Editing a minibinder against the ribonuclease VapC

The target is a bacterial ribonuclease, VapC: MGSAERRFLIDTNVLIYATLEADPRFERSRKLLLSPGGDERYVSVQNLAEMYPNLTGPRMQPPDAPAVARAKILSIASLPTLQVLPLTGDVQAIALELCEKHGITRQRYFDVQLVATMVAHGIGTLLTENDRDFQDLAEIRAVNPFTSSSRAPR

The starting binder, 71 residues long: QEDEKSFKKADKFIKKFLKAAKNGDFENLEFIFEFLEDFLKEIVEEFPKLADLAKDLLDKIEFKFKKIMKK

Computed backbone of the complex, before any changes:
């Protein structure tokens, strides 16, 4: 039911789609950020930081100018429908422990750092198009909100 | 109660909108306006008894946004 309590963290790709009016995932992403009700929505400073190189990078046609990327990121960070979680030394310590536990190295550290933020705040669900990248991290459940079989919030 | 709690977030959006306008941060203002517009449209869909209030706010914010963007 639409009034059920849900706690989830929203990954960078969803945030980016919420700023791309022409993308087929735009409307779904906007609803995930803005739908009224009892949902508890979270993002990390890490997610907001990751938006910048993606928005200003070559996969955008054209890439956003710095001022446009800044405006997109700050407007999302200011949304009263979500909470921005800090990236702390305690989170980093958890991330290092989880990397050791799961045998994770190199750039996948940043996937684990996001999971560590979730663990630190008792958040069990991650909404991401890259759900397969998190399948070996049993501390959380990664859900792709763009598939019809997902259990993502409406 | 859920409808009142959700509608109260519109006040926070409006505060952020007015602050961006005061600071002259027009690119940020444009995105805040678009998010506020979408949020109020979601209120209309989810809480029919608030639809008239939400539509009234939409009209007022749109008018103010257009006035600001004219300089």
């Amino acid at each position: 039911m639409g009034s059920a309590e849900r706690r989830f963290l929203i990954d960078t790709n969803v945030l980016i789609y919420a700023t791309l009016e022409a993308d087929p995932r735009f409307e779904r992403s906007r609803k995930l950020l803005l739908s009224p009700g009892g949902d508890e929505r979270y993002v990390s400073v890490q997610n907001l930081a990751e938006m910048y190189p993606n928005l200003t990078g070559p996969r955008m046609q054209p890439p956003d100018a710095p001022a446009v990327a800044r405006a997109k990121i700050l407007s999302i960070a200011s949304l009263p429908t979500l909470q921005v979680l800090p990236l702390t030394g305690d989170v980093q310590a958890i991330a290092l422990e989880l990397c050791e536990k799961h045998g994770i190295t190199r750039q996948r550290y940043f996937d684990v750092q996001l999971v560590a933020t979730m663990v630190a705040h008792g958040i069990g669900t991650l909404l991401t198009e890259n759900d397969r990248d998190f399948q070996d991290l049993a501390e959380i459940r990664a859900v792709n909100p763009f598939t019809s079989s997902s259990r993502a919030p409406r | 109660q859920e409808d009142e709690k959700s509608f109260k977030k519109a006040d926070k959006f409006i505060k952020k909108f007015l602050k961006a306008a005061k600071n002259g941060d027009f690119e940020n203002l444009e995105f805040i306006f678009e998010f506020l517009e979408d949020f109020l449209k979601e209120i209309v869909e989810e809480f029919p008894k608030l639809a008239d209030l939400a539509k009234d706010l939409l009209d007022k914010i749109e008018f103010k946004f257009k006035k600001i963007m004219k300089k």

Nothing here was measured: the structures and outcomes are all computed predictions.

1. D38→V with E46→I seems to diminish affinity sharply. In the starting design, our first incumbent, D38 on helix 2 forms a salt bridge with the target's R30, and E46 rests against its P36. The mutant cannot be placed reliably on the target. Losing the bridge is a plausible cause, but either edit could be responsible.

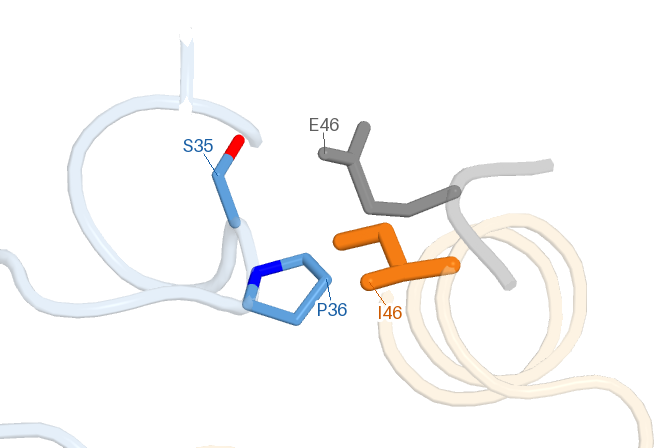
E46→I laid onto the earlier pose near S35 and P36, with the old side chain gray, the new one orange and target residues blue. Each close-up shows one of several predicted models, with close polar atoms joined by dashes; a bond that most other predictions lack is treated as absent in the text.

2. Carrying F31→D and I43→F, the binder is predicted to bind far worse than the incumbent. On helix 2, F31 lay against the target's A71 and K72, and I43 against its P36. No dependable pose emerges. Burying an aspartate beside alanine may be costly, as may the extra bulk at 43.

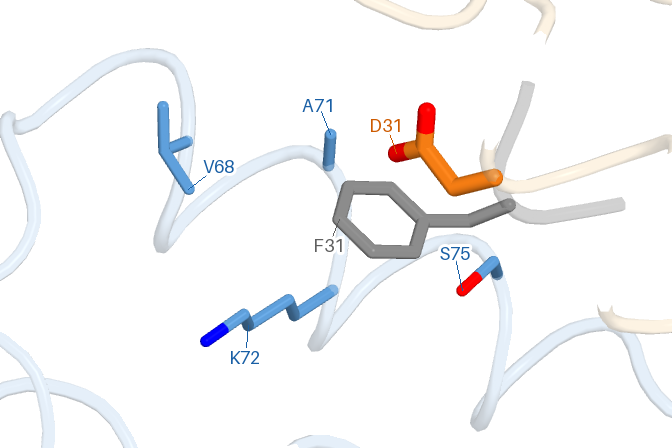
F31→D laid onto the earlier pose near the target's V68, A71, K72 and S75.

3. The affinity of the S6→Q, F39→R mutant is estimated to be much lower than the incumbent's. S6, on helix 1, hydrogen-bonded to the backbone of the target's G37, while F39 covered its L34 and T81. The new binding mode is uncertain, but a charged arginine looks ill suited to that largely nonpolar patch.

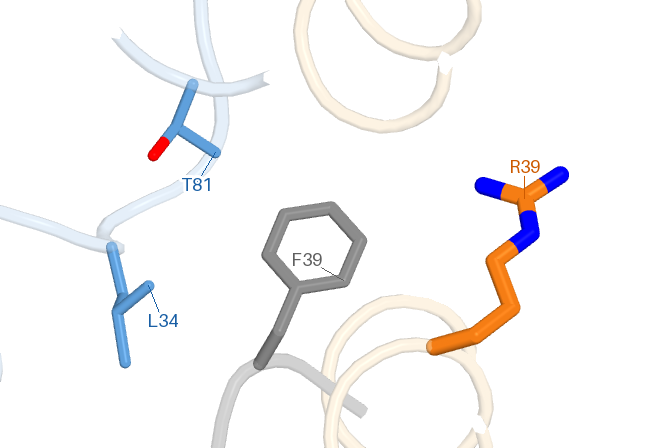
F39→R laid onto the earlier pose near the target's L34 and T81.

4. The thing to know about E2→Q, E34→A and E45→N is that together they leave predicted binding about the same. Q2 hydrogen-bonds to the target's backbone at G37 instead of G38. A34 gives up a salt bridge to the target's R30 but also removes a negative charge near its E21. The bridges from binder positions 42 and 45 to the target's K31 vanish too, so these charge pairs appear dispensable. The incumbent stays.

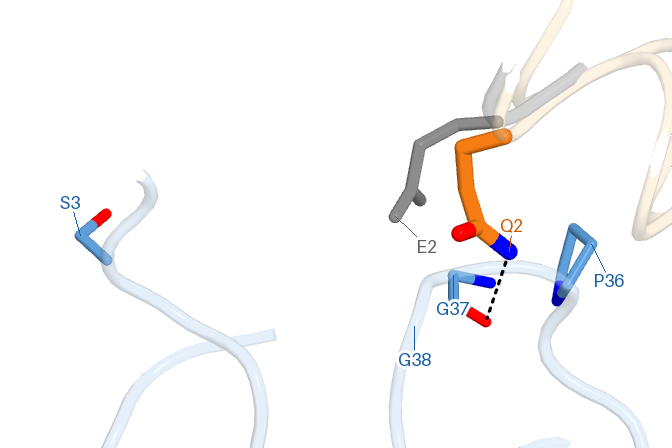
E2→Q beside the target's S3, P36, G37 and G38.

5. A quick look at F31→H with F35→I: the pair seems to hurt binding badly in the model. F35 sat in the middle of the interface, among the target's R30, L34, S75, I76 and L79, and the mutant finds no convincing pose. Isoleucine may fill that site poorly, though the more polar histidine at 31 could also be to blame.

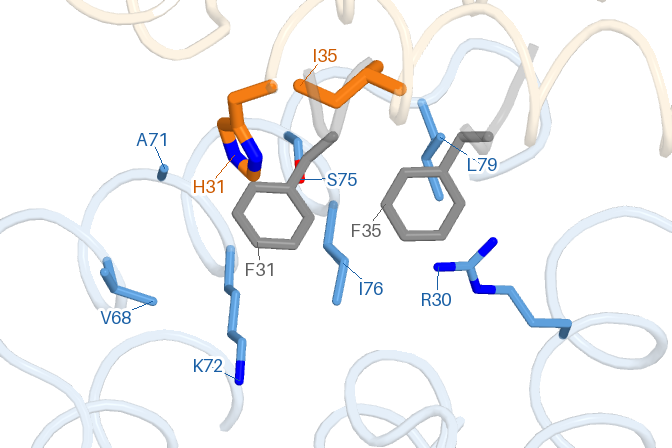
F35→I and F31→H laid onto the earlier pose near the target's R30, A71, K72, S75, I76 and L79.

6. For F13→I, the predicted consequence is a large loss of binding. The ring reached from helix 1 to the target's L79, P80 and T81, and without it the binder's placement becomes unreliable. This edit comes alone, so position 13 matters in this design, perhaps because a shorter side chain branched close to the backbone cannot cover the same surface.

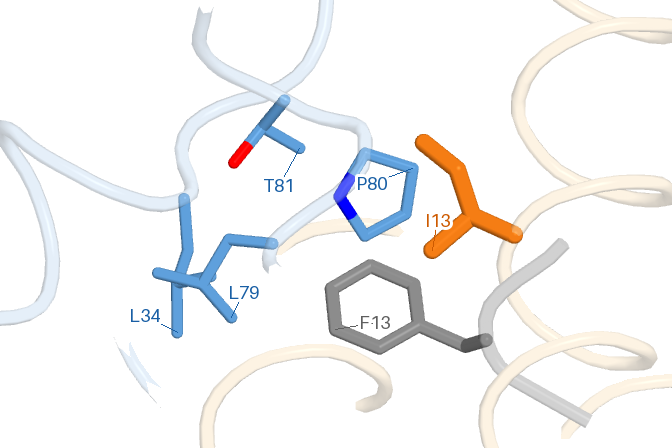
F13→I laid onto the earlier pose near the target's L34, L79, P80 and T81.

7. V44→I seems to leave predicted affinity intact. Neither side chain makes lasting contact with the target from this spot on helix 2, so the added carbon has little to offer. V44 is kept.

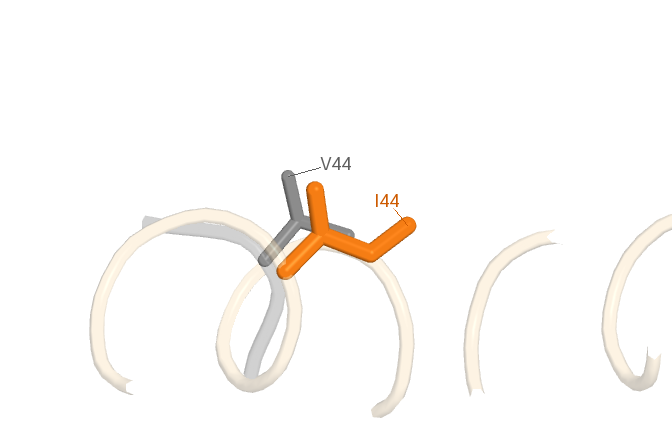
V44→I, with no target residue close enough to draw.

8. With F39→Y, the binder is expected to bind better than the incumbent. Tyrosine keeps the ring against the target's L34 and T81, and the binder's F13 now reaches L34 as well. Meanwhile, S6 loses its hydrogen bond to the target's G37, E34 its bridge to R30, and E42 its contact with P36. The new hydroxyl has no evident partner, so the contacts don't fully explain the gain. This mutant becomes the incumbent.

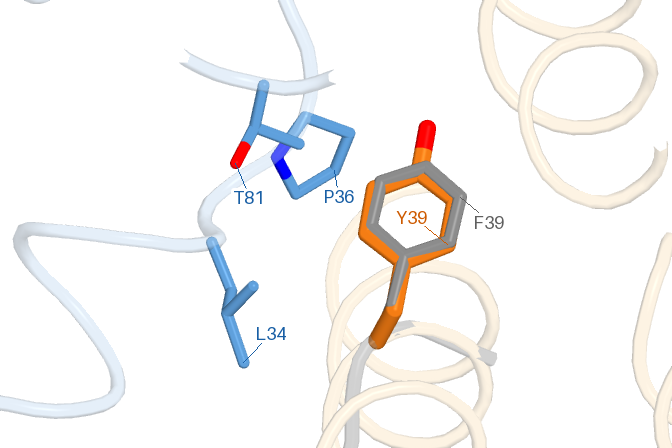
F39→Y beside the target's L34, P36 and T81.

9. For E2→N, E27→F and I43→W, estimated affinity falls far below the incumbent's. E2 touched the target's G37, E27 grazed its A67, V68 and A71, and I43 met its P36. The mutant has no trustworthy pose. Both mutants with an aromatic at 43 have fared badly, which suggests crowding, although neither isolates that edit.

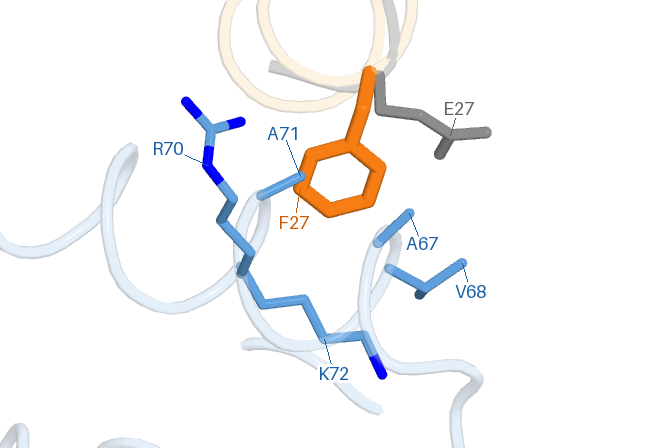
E27→F laid onto the earlier pose near the target's A67, V68, R70, A71 and K72.

10. Together, F7→L, N28→L and F31→V strengthen the modelled interaction. Position 7 stays clear of the target. Where N28 only brushed the target's A71, L74 and S75, leucine settles against them. V31 contacts A71 and S75, and the binder's I32 joins in at S75, while F13 lets go of the target's T81 and I43 of its P36. A better nonpolar fit along this target helix probably helps, and position 31 evidently needs no ring. All three edits carry forward.

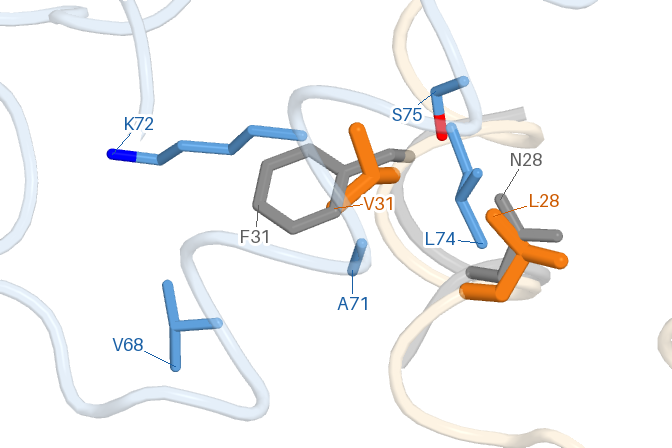
F31→V and N28→L beside the target's V68, A71, K72, L74 and S75.

11. Next come E34→S and E42→L, which seem to help predicted binding. S34 removes the like charge near the target's E21 and hydrogen-bonds to its R30 through both side chain and backbone. L42 trades a salt bridge with the target's K31 for nonpolar contact with K31, L34 and P36, and the binder's E45 loses its bridge to K31 too. Less repulsion and more buried surface could both contribute. This is the new incumbent.

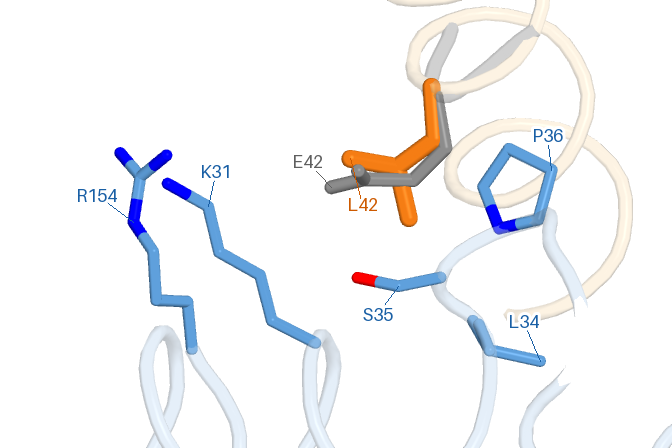
E42→L beside the target's K31, L34, S35, P36 and R154.

12. E27→P makes no real difference to computed binding. Glutamate lay against the target's A67, V68 and A71, whereas proline only skims A67 and A71. These edge contacts seem to count for little, and proline is often tolerated near the start of a helix, as here. E27 stays.

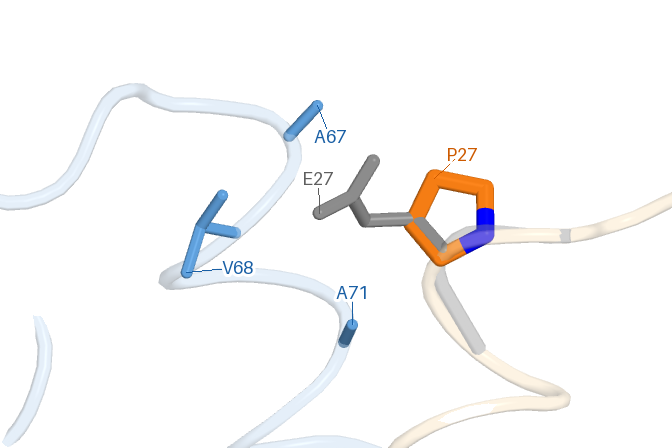
E27→P beside the target's A67, V68 and A71.

13. F13→Y, E27→I and Y39→I appear to preserve affinity in the prediction. Y13 leaves the target's L34 but keeps L79 and P80, touches S78 and hydrogen-bonds to the backbone of S75. I27 contacts the target's A67 and V68, and I39 holds L34 but not T81. The new hydrogen bond may offset lost packing. None of the edits is adopted.

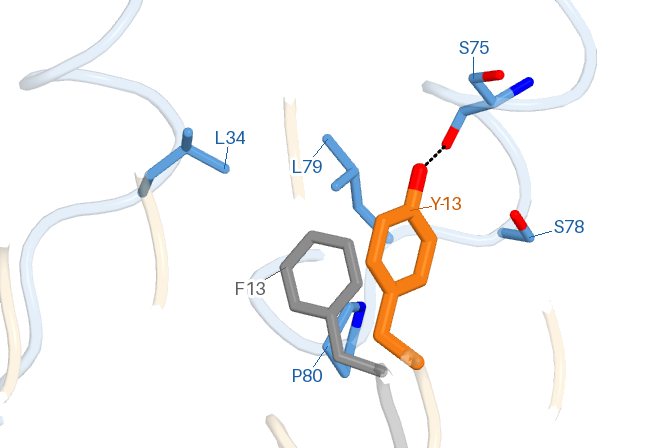
F13→Y beside the target's L34, S75, S78, L79 and P80.

14. Bearing K12→Y, D25→Y and F35→L, the binder is predicted to bind worse than the incumbent. Y12 meets the target's P80 just as lysine did, but Y25, in a loop, forfeits the salt bridge to its R70. L35 no longer reaches the target's L34 or I76, and the binder's L28 and I32 slip off L74 and S75. An underfilled central site, the missing bridge or both could explain the drop.

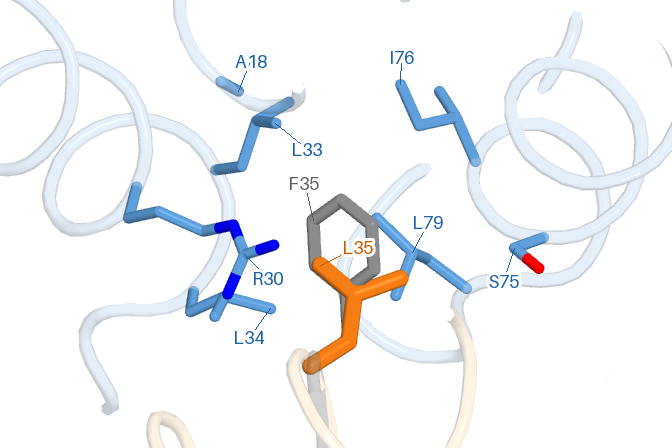
F35→L among the target's A18, R30, L33, L34, S75, I76 and L79.

15. The F26→K mutant's affinity is estimated to be close to the incumbent's. Neither residue engages the target from this position on helix 2, which probably explains why so drastic a swap is tolerated. The binder's F13 loses touch with the target's L34 at no apparent cost. F26 remains.

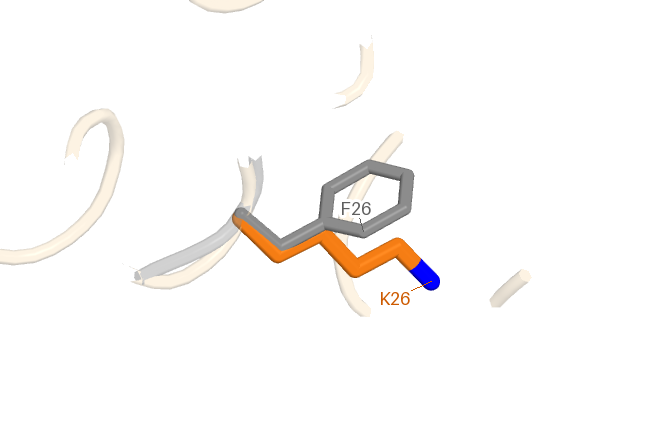
F26→K, with no target residue within drawing range.

16. The combination of E2→D, K16→R and F47→Q leaves the modelled interaction about as strong as before. D2 touches the target's G37 in place of a hydrogen bond to G38, and Q47 meets its P36 as the ring did. R16 adds a hydrogen bond to the backbone of the target's S78, and the binder's E46 gains one to S35. Such peripheral bonds may earn little because water competes for them. The incumbent stands.

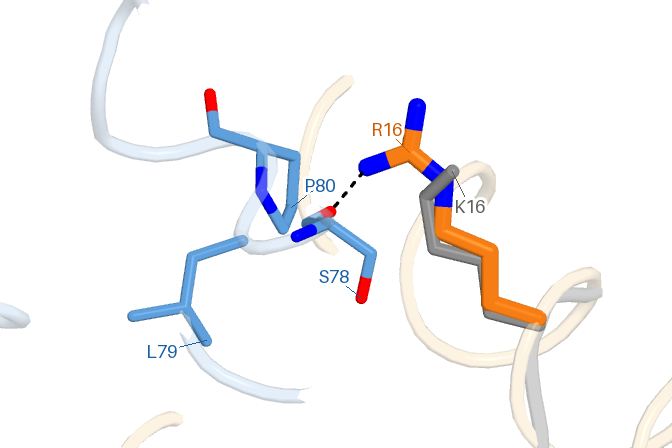
K16→R beside the target's S78, L79 and P80.

17. D56→G with K70→A looks neutral for predicted binding. Both positions are on helix 3, with no sustained target contact before or after. Glycine can destabilize a helix, but no penalty shows here, and neither edit is kept.

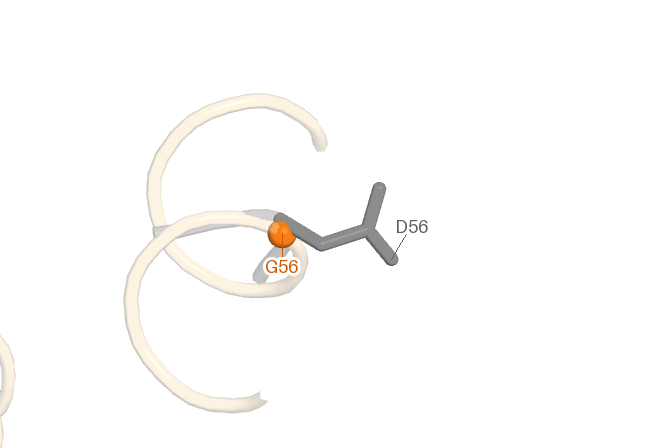
D56→G, with no target residue near enough to show.

18. For K12→I, F13→L and K16→L, the computed result is essentially no change. I12 and L16 inherit the lysines' contacts with the target's P80 and S78. L13 keeps P80 but loses L34 and L79. That is much milder than F13→I earlier, perhaps because leucine has a different shape, its neighbors compensate, or the improved helix 2 bears more of the load. The incumbent is retained.

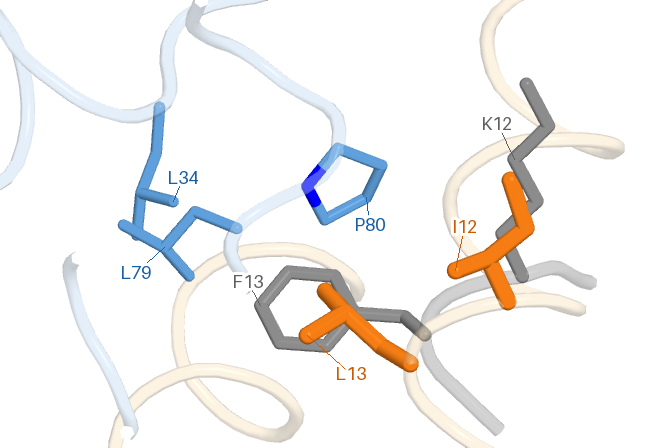
F13→L and K12→I beside the target's L34, L79 and P80.

19. K9→R, S34→T and F47→I seem to leave predicted affinity where it was. R9 stays against the target's P80 and T81 and adds a hydrogen bond to the P80 backbone, but brings its positive charge near the target's R41, so the effects may cancel. T34 reproduces serine's bonds to the target's R30, and I47 still meets its P36. The edits are dropped.

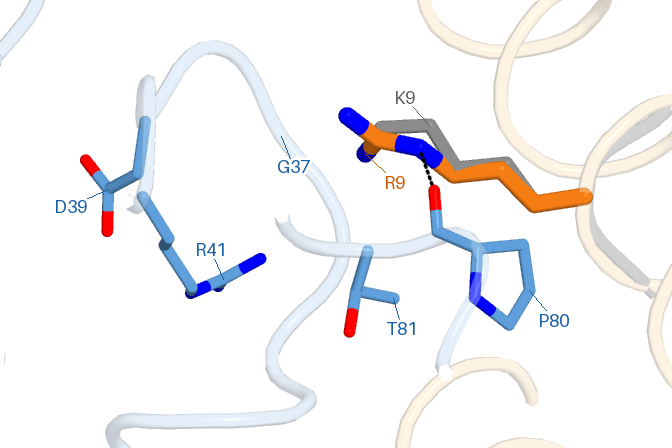
K9→R beside the target's G37, D39, R41, P80 and T81.

The best design overall is mutant 11, which carries F7→L, N28→L, F31→V, E34→S, F39→Y and E42→L. It has a confidently modelled interface and is predicted to bind far better than the starting design.

Its sequence: QEDEKSLKKADKFIKKFLKAAKNGDFELLEVIFSFLEDYLKLIVEEFPKLADLAKDLLDKIEFKFKKIMKK

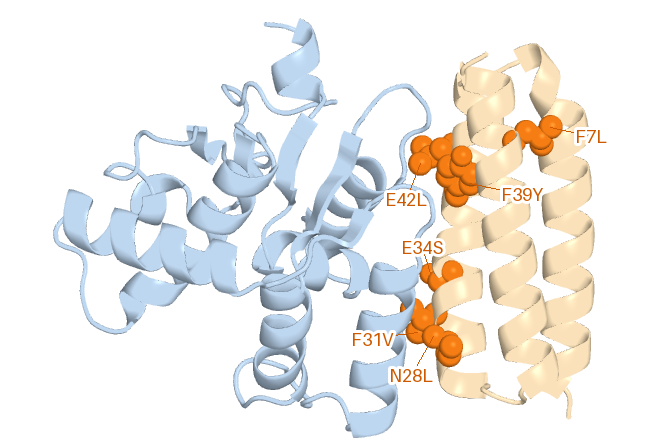
The final complex, with the target pale blue, the binder pale orange and side chains that differ from the start as orange spheres.

So what does VapC want from a binder? The predictions favor a mostly nonpolar face on helix 2, centered on F35 against the target's L34, I76 and L79. On one side, aliphatic residues at 28, 31 and 32 cover the target helix from A71 to S75. On the other, tyrosine at 39 and leucine at 42 cover the target's L34 and its surroundings. From helix 1, a ring at 13 is the safest choice against the target's L79 and P80, although leucine is tolerated in a later combination.

Around this core, the predictions favor a small hydroxyl side chain at 34 to bond with the target's R30 without repelling its E21. D25 and D38 are worth keeping opposite the target's R70 and R30, though neither was tested alone. Salt bridges to its K31 appear optional, and binder positions 26, 44, 56 and 70 accept the changes tried without gain.

The clearest thing to avoid is isoleucine at 13, at least in the starting design. On the weaker evidence of combined edits, the predictions also disfavor charged or polar residues at 31, arginine at 39, a smaller side chain at 35 and bulky aromatics at 43.